# Mutating a minibinder against a bacterial response regulator

The target is a response regulator from Alphaproteobacteria, or possibly one domain of it. Proteins of this family typically relay signals from sensor kinases.

Target sequence: MRTNGLCFRVLVVEDEPMIAMIVEDTIEMMGFQIVGPVAKLDDALDLAISGEFDCAVLDINIRGGNSYAVADLLLERGCPFLFTTGYSDWSMPKHLVGETRLTKPYSSSQLESELRRLCLSLRVNGKEAGRSQS

The binder was a helical miniprotein of 90 residues.

Starting binder: MSKKLIRIFERLIRELKRELKKLGNHEAVYTFLSYIRGKRNIRKFIERFVRNVKRNIKKLSKKESKAYKRIYKLLKKMAKVSKKSKRRRR

Co-folded model of the target and the binder:
């Protein structure tokens, strides 16, 4: 069937509509699906708990606080993600400092590159494991 | 692109920047402008832009709605300038 044609679902947590539009445009151009976008921490937490998606793009500062609790939920679920951040974002907890970050302003090619890297990690970490065994 | 078309495009970029500042912070504005400058097909982006605005229309203030309307018009003008540039090269 298709091994490189997988349609990944990407959760987008971003409270700036202009940035959300850019992220959506990039994801759609890659042929992936968008979950969200959501702008509020409570909505992002709800989706992190019960939503269907394969990876995520998390803006650090969003409506209602920062997205670190969302990242913690994604780590518990084994869901890869990357952060996007501005210059004035809060200091990051030590356990999250190793996670990929894109600093605004970033290019669509930088975002595409990092999303592609996350897709490769999905193949290694389990989304592709059953397919590799068959 | 001709010197005339470049001047028109740059004027539209400046007008776009002014409207975007009403909607978002410095990083968001410059990320959007950088993205628009790099777009080869602004018309497809305009379709996505309209969809995204419609999704959020009920949450927008009057000021935000007016800014999005002006941005839409500017993007359409920029699409026409880009189309003229391509036709002159072909």
């Amino acid at each position: 069937m298709r091994t490189n044609g997988l349609c990944f679902r990407v959760l987008v947590v971003e409270d700036e509509p202009m940035i959300a539009m850019i992220v959506e445009d990039t994801i759609e151009m890659m042929g992936f699906q968008i979950v969200g976008p959501v702008a509020k921490l409570d909505d992002a937490l709800d989706l992190a708990i019960s939503g269907e998606f394969d990876c995520a793009v998390l803006d650090i500062n969003i409506r209602g606080g920062n997205s670190y609790a969302v990242a913690d939920l994604l780590l518990e679920r084994g869901c890869p993600f990357l952060f996007t951040t501005g210059y004035s974002d809060w200091s990051m907890p030590k356990h999250l400092v190793g996670e990929t970050r894109l600093t605004k302003p970033y290019s669509s090619s930088q975002l595409e590159s990092e999303l592609r890297r996350l897709c490769l990690s999905l193949r290694v970490n389990g989304k592709e494991a059953g397919r590799s065994q068959s | 692109m001709s010197k005339k078309l470049i001047r028109i495009f740059e004027r539209l970029i400046r007008e776009l920047k002014r409207e975007l500042k009403k909607l978002g912070n410095h990083e968001a504005v410059y990320t959007f402008l950088s993205y628009i400058r790099g777009k080869r097909n602004i018309r497809k982006f305009i379709e996505r832009f309209v969809r995204n605005v419609k999704r959020n229309i009920k949450k927008l203030s009057k000021k935000e709605s007016k800014a999005y309307k002006r941005i839409y018009k500017l993007l359409k003008k920029m699409a026409k300038v880009s189309k003229k540039s391509k036709r002159r090269r072909r």

The target's site centres on a helix with a hydrophobic face (M18, I19, M21, I22) and an acidic edge (E24, D25, E28). Beside it lie E16 and a loop running from K104 to S107.

All structures and outcomes here are unverified predictions from a structural model, not measurements. Each trial mutated the best binder so far, called the reference, and was compared with it.

## Trial 1: T to L at position 31

The binder's T31, in its second helix, rested against target I19, I22 and P105. Leucine there was predicted to weaken binding sharply, and no reliable complex emerged. The longer side chain may have crowded this space between helix and loop.

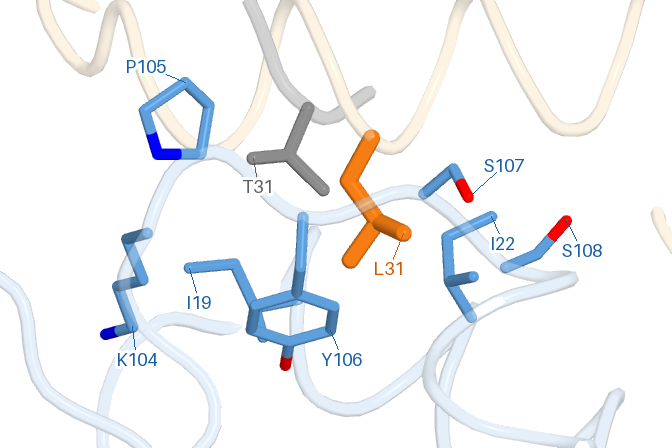
T to L at position 31 near target I19, I22 and P105, with the old side chain gray, the new one orange and target residues blue. Each close-up shows one of several predicted models, with close polar atoms joined by dashes; a bond that most other predictions lack is treated as absent in the text.

## Trial 2: N to F at position 25, N to Y at position 56

Binder N25, in a loop, hydrogen-bonded to target E16, while N56 in the third helix had no regular partner. Predicted affinity decreased greatly, and the binding mode became uncertain. Phenylalanine cannot supply that hydrogen bond, though either mutation could have been responsible.

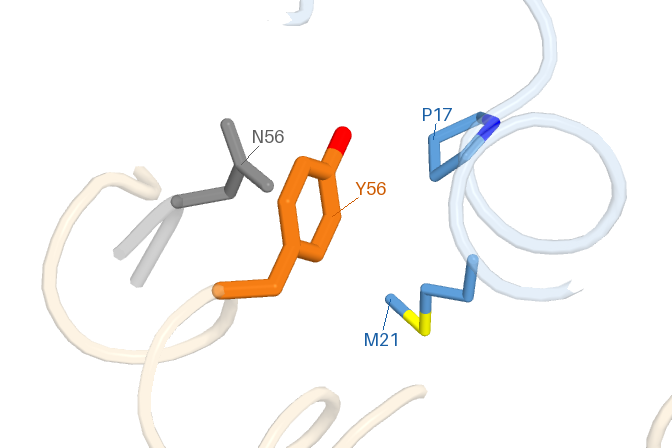
N to Y at position 56, with target P17 and M21.

## Trial 3: L to F at position 20, R to Y at position 48, N to F at position 52

On the binder, L20 touched target M18, R48 formed salt bridges with target D25 and E28, and N52 lay against target M21. The three aromatic replacements were predicted to weaken binding severely. No dependable pose remained, perhaps because of the added bulk or the lost positive charge.

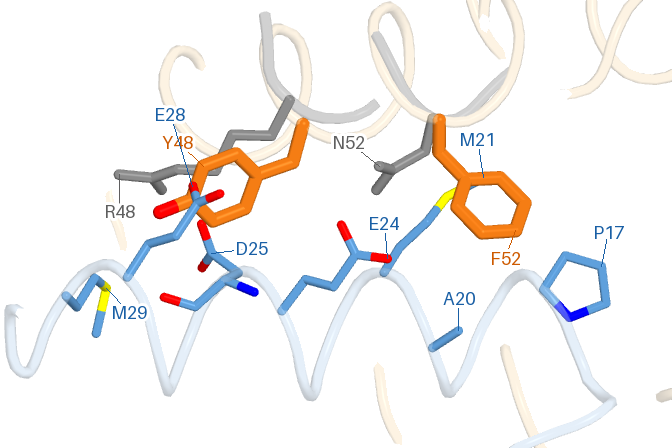
R to Y at position 48 and N to F at position 52, overlaid on the earlier pose near target M21, D25 and E28.

## Trial 4: F to Y at position 32

Binder F32 nestled against target M18 and I22. Adding a hydroxyl brought a large decrease in predicted affinity, and the model could not place the binder with confidence. A polar group is probably costly among these hydrophobic side chains.

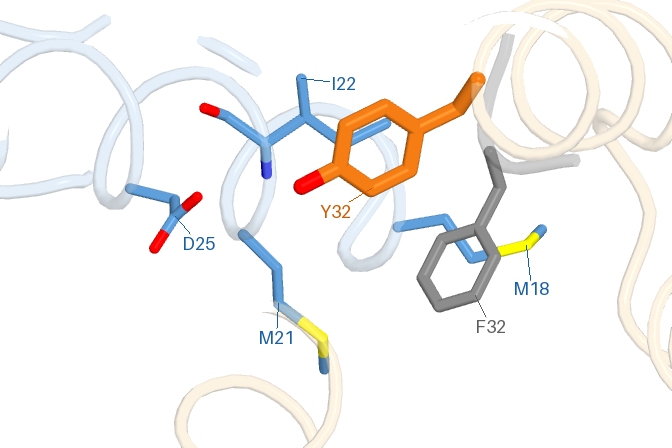
F to Y at position 32, overlaid on the earlier pose with target M18 and I22.

## Trial 5: L to F at position 23, F to H at position 49

The binder's L23 only grazed target E16 and M18, whereas its F49 sat on target M21. This pair was predicted to weaken binding greatly, leaving the pose unresolved. Polar histidine may be a poor partner for methionine, but its effect was not isolated.

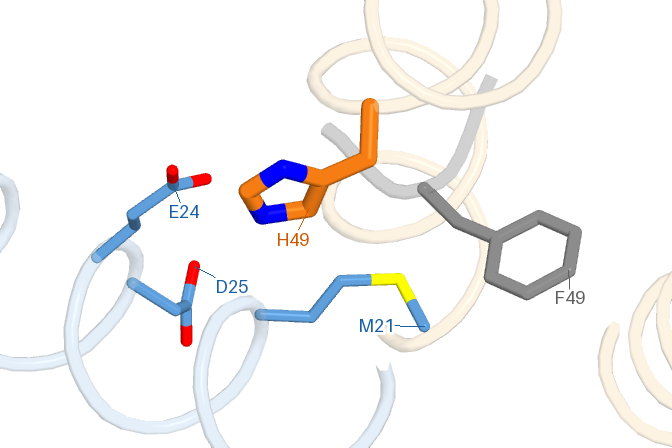
F to H at position 49, with target M21, E24 and D25.

## Trial 6: N to S at position 25, F to Y at position 45

Binder N25 supplied the hydrogen bond to target E16, and binder F45 leaned on target D25. Predicted affinity decreased steeply, with no trustworthy complex to inspect. Serine may have been too short to reach the glutamate, or the new tyrosine hydroxyl may have fitted badly.

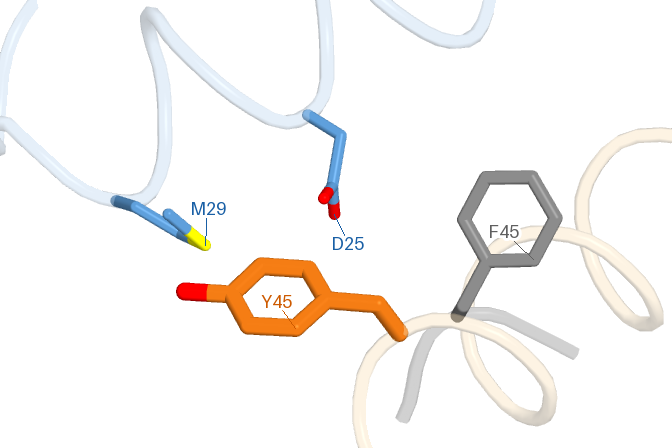
F to Y at position 45, overlaid on the earlier pose with target D25 and M29.

## Trial 7: A to G at position 28, T to V at position 31

In the binder's second helix, A28 touched target E16 and I19, and T31 met target I19, I22 and P105. The result was a large decrease in predicted affinity and no settled pose. Valine is close to threonine in shape, so suspicion fell on glycine, which removes a methyl group and tends to loosen helices.

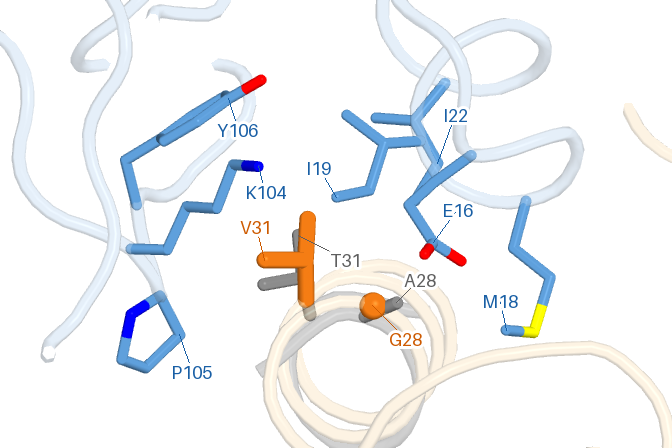
A to G at position 28 and T to V at position 31, with target E16, I19, I22 and P105.

## Trial 8: N to K at position 25, Y to E at position 35

Binder N25 bonded to target E16. Binder Y35 lay across target I22, D25 and S108, hydrogen-bonding to the aspartate. These mutations were predicted to weaken binding drastically, and the docking was unreliable. Glutamate would plausibly repel target D25, although the lysine may also have contributed.

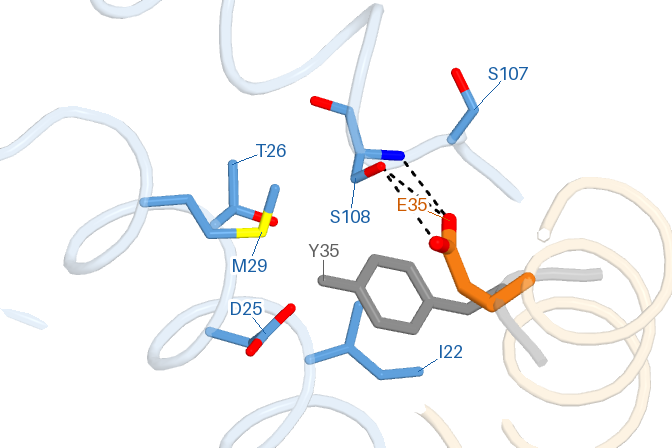
Y to E at position 35, with target I22, D25 and S108.

## Trial 9: Y to E at position 30, N to Y at position 56, Y to F at position 68

Binder Y30 brushed target P105, N56 had no consistent contact, and Y68 in the fourth helix touched target M21. Predicted affinity increased, and this variant became the reference.

The binder's E30 now rested on target P105, and F68 stayed on target M21. Its Y56 covered target P17 and M21 and hydrogen-bonded to E24. Tyrosine plausibly suits this border between hydrophobic and acidic surfaces, though the three mutations share the credit.

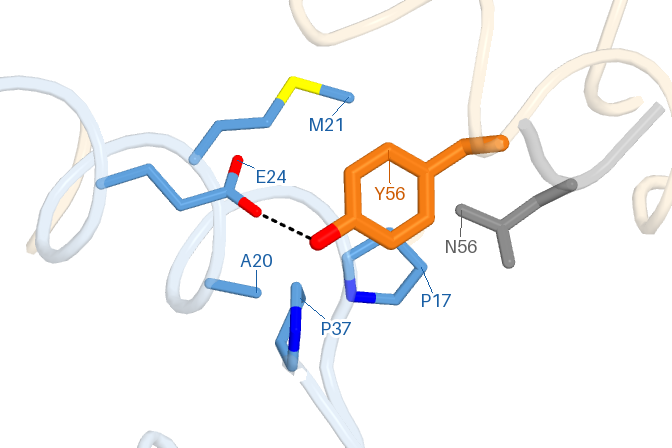
N to Y at position 56, with target P17, M21 and E24.

## Trial 10: A to G at position 28, T to V at position 31, R to K at position 51

In the new reference, A28 contacted target E16, M18 and I19, T31 contacted target I19, P105 and Y106, and R51 paired with target E28. The combination was predicted to weaken binding greatly and gave no credible pose. Lysine kept the charge, so the result, echoing trial 7, again suggested glycine as the problem.

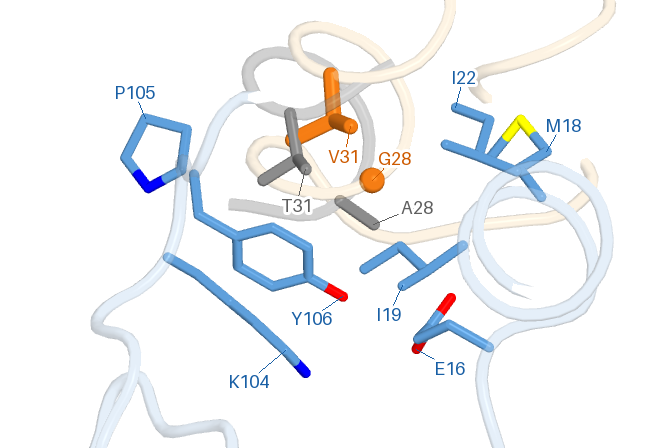
A to G at position 28 and T to V at position 31, with target E16, M18, I19 and P105.

## Trial 11: E to Y at position 30, R to Q at position 48

Binder E30 touched target P105. Binder R48 stretched along target D25, E28 and M29, forming a salt bridge with D25. Predicted affinity decreased sharply.

The restored tyrosine found no stable contact, the glutamine scarcely reached target D25, and binder Y35 lost a hydrogen bond to target T26. Removing a positive charge from the acidic edge was a likely contributor.

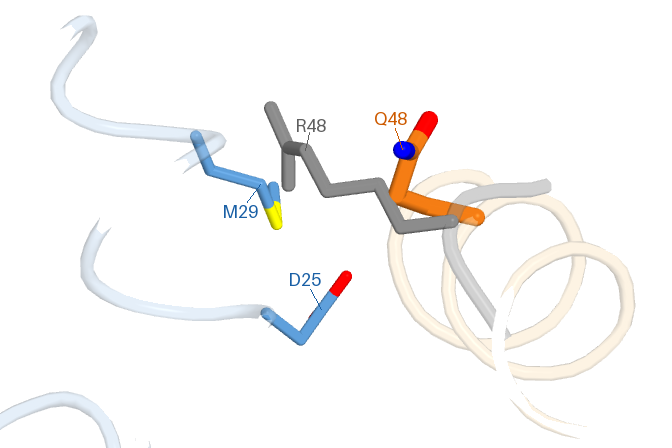
R to Q at position 48 near target D25 and M29, with the old binder overlaid on the new pose.

## Trial 12: R to Y at position 48, N to R at position 52

Binder R48 held its salt bridge to target D25, and binder N52 lay against target E24. Together the mutations were predicted to weaken binding.

The new R52 touched target M21 and formed salt bridges with E24 and E28, but binder Y48 only skimmed target D25 and E28. The added bridges apparently did not make up for the lost arginine.

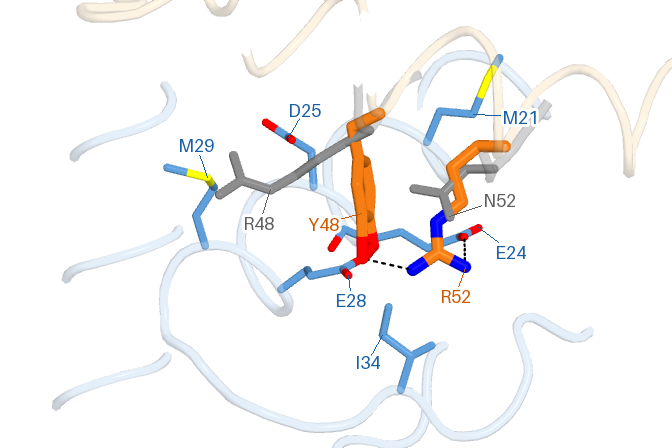
R to Y at position 48 and N to R at position 52, with target E24, D25 and E28.

## Trial 13: S to K at position 34, K to L at position 39

Binder S34 made glancing contact with target Y106 and S107, while K39, in a binder loop, formed a salt bridge with target D25. Predicted affinity increased, and both mutations were carried forward.

Binder K34 extended along target P105, Y106 and S107 and hydrogen-bonded to the P105 backbone. Binder L39 hardly met the target. The lysine's reach probably outweighed the lost salt bridge.

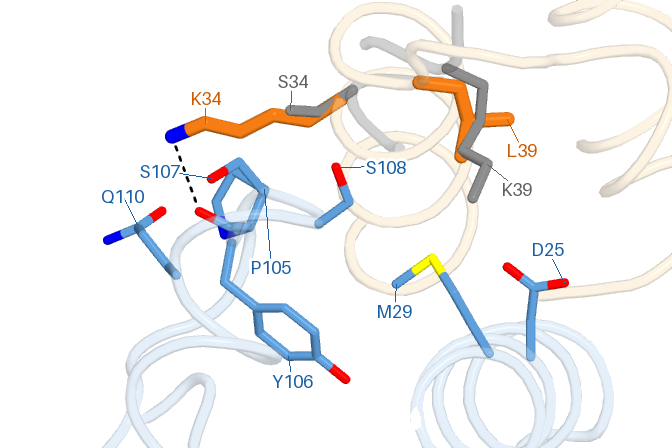
S to K at position 34 and K to L at position 39, with target D25, P105, Y106 and S107.

## Trial 14: T to V at position 31, N to K at position 52

Binder T31 sat against target I19, P105 and Y106, and binder N52 against target E24. This pair was predicted to strengthen binding and joined the reference.

Binder V31 fitted against target I19, K104 and P105. Binder K52 lay over target M21 and D25, with salt bridges to E24 and E28. Elsewhere, binder Y56 and L60 gained contact with target A20 and P17 respectively, while a few second-helix contacts lapsed. A compact hydrophobe and an extra positive charge both plausibly suited their surroundings. Valine's acceptability here further implicated glycine in trials 7 and 10.

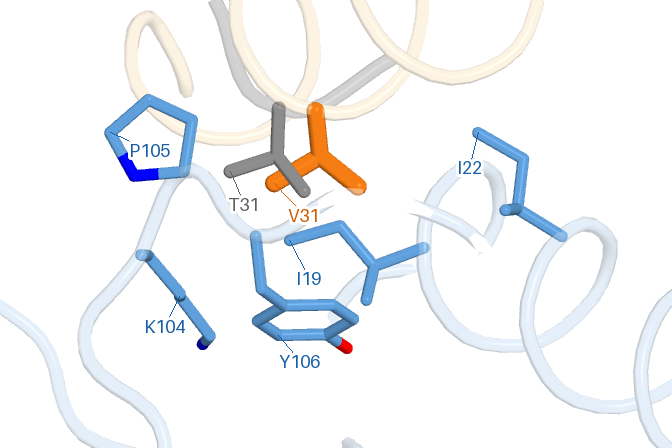
T to V at position 31, with target I19, K104 and P105.

## Trial 15: E to Y at position 30, F to W at position 68

Binder E30 contacted target P105, and binder F68 spanned target P17, M18 and M21. Predicted affinity decreased.

The tyrosine still touched target P105, but the tryptophan no longer reached M21. Binder R48, Y56 and L60 also lost some packing, so the larger ring may have nudged the helices out of place.

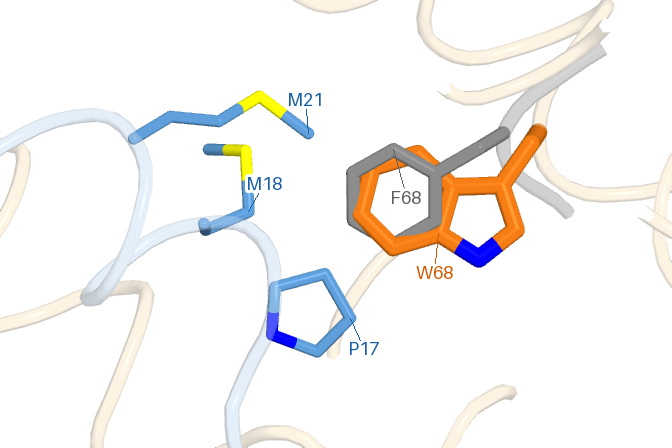
F to W at position 68, with target P17, M18 and M21.

## Trial 16: E to S at position 27, Y to D at position 35, R to Q at position 48

Binder E27 lay against target K104. Binder Y35 and R48 both held target D25, by a hydrogen bond and a salt bridge respectively. Replacing all three was predicted to weaken binding severely, and no convincing complex formed. Adding an acid near that aspartate while removing a base probably made the electrostatics unfavorable.

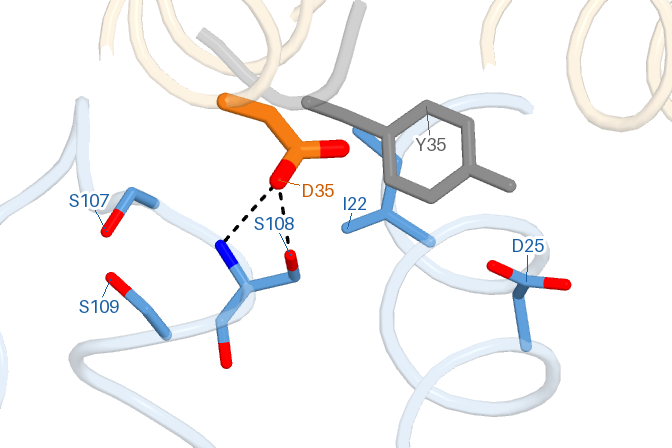
Y to D at position 35, with target I22, D25 and S108.

## Trial 17: Y to Q at position 35, Y to H at position 56, F to M at position 68

Binder Y35 touched target I22 and D25, Y56 covered target A20 and M21, and F68 met target P17, M18 and M21. A large decrease in predicted affinity followed.

The glutamine kept target I22 and hydrogen-bonded to D25 and S108, but the histidine touched only M21 and the methionine had no lasting contact. Salt bridges from binder K52 to target E24 and binder E64 to target R63 disappeared, despite some gains elsewhere. Reduced aromatic cover of the hydrophobic face was a likely cause.

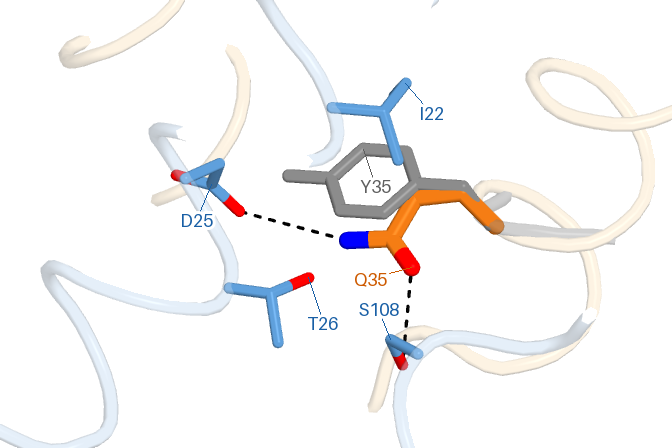
Y to Q at position 35, with target I22, D25 and S108.

## Trial 18: E to D at position 27

Binder E27 rested against target K104. Shortening it by one carbon was predicted to strengthen binding, and the mutation was kept. The aspartate touched the same lysine, so the contacts did not explain the gain.

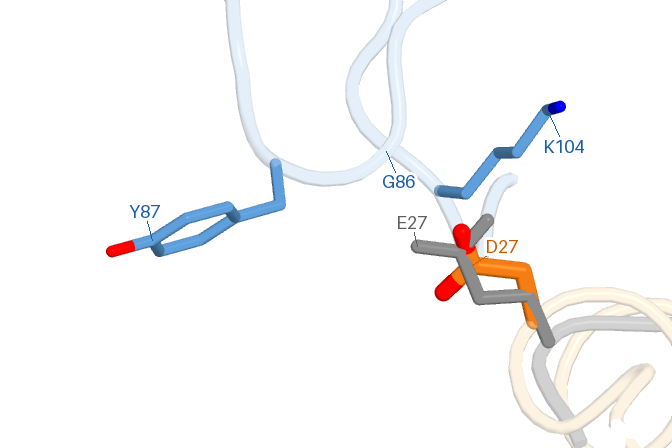
E to D at position 27, with target G86, Y87 and K104.

## Trial 19: N to F at position 25, I to L at position 46, V to I at position 53

Binder N25 touched and hydrogen-bonded to target E16, I46 had no steady partner, and V53 contacted target M21. Predicted affinity decreased.

The phenylalanine lay on target E16 and P17 without that bond, the leucine stayed out of contact, and the isoleucine kept M21. Binder A28 gained a backbone hydrogen bond to target E16 but lost I19, and binder D27 came close to the like-charged E16. That repulsion and the missing asparagine bond may both have hurt.

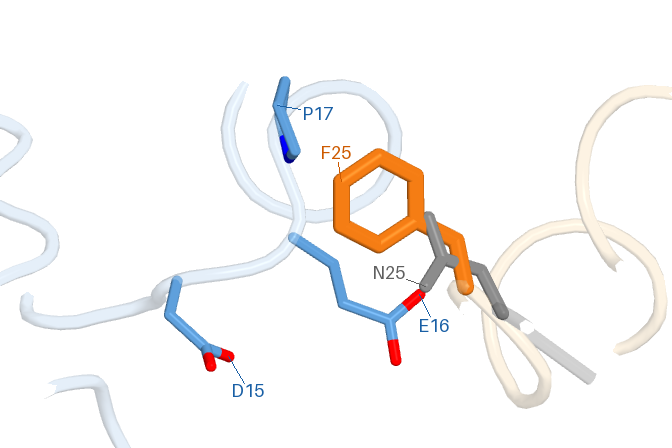
N to F at position 25, with target D15, E16 and P17.

## The final design

The best design was the reference from trial 18, carrying the mutations of trials 9, 13, 14 and 18. Its predicted affinity was far higher than the starting binder's, and its interface was modelled with confidence.

Final binder: MSKKLIRIFERLIRELKRELKKLGNHDAVEVFLKYIRGLRNIRKFIERFVRKVKRYIKKLSKKESKAFKRIYKLLKKMAKVSKKSKRRRR

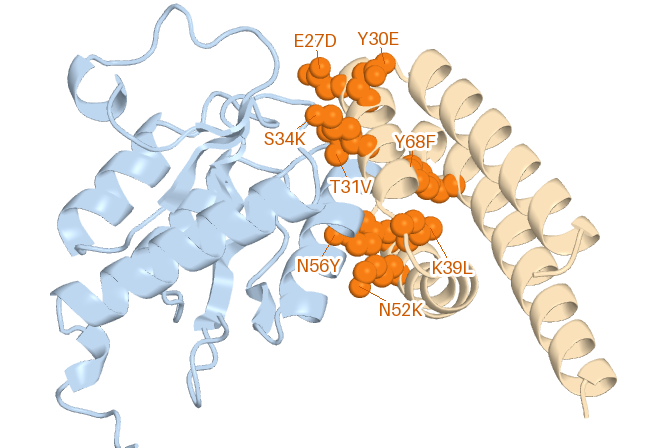
The final complex, with the target pale blue, the binder pale orange and side chains that differ from the start as orange spheres.

## What this target wants from a binder

The predictions favor aromatic cover of the target's hydrophobic face: phenylalanine at binder positions 32, 49 and 68, and tyrosine at 56, where the hydroxyl can reach target E24. Along the acidic edge, they favor positive binder residues (R48, K52, R55), with binder Y35 hydrogen-bonding to target D25.

Near target I19 and the neighboring loop, they favor compact side chains at binder positions 28 and 31 (alanine and valine), aspartate at 27 beside target K104, glutamate at 30, and lysine at 34 reaching the target backbone. Binder N25 provides a polar partner for target E16.

Single mutations argued against leucine at binder position 31 and tyrosine at 32. Combined mutations suggested, less firmly, avoiding glycine at 28, acids at 35, neutral residues at 48, tryptophan or methionine at 68, and replacement of N25.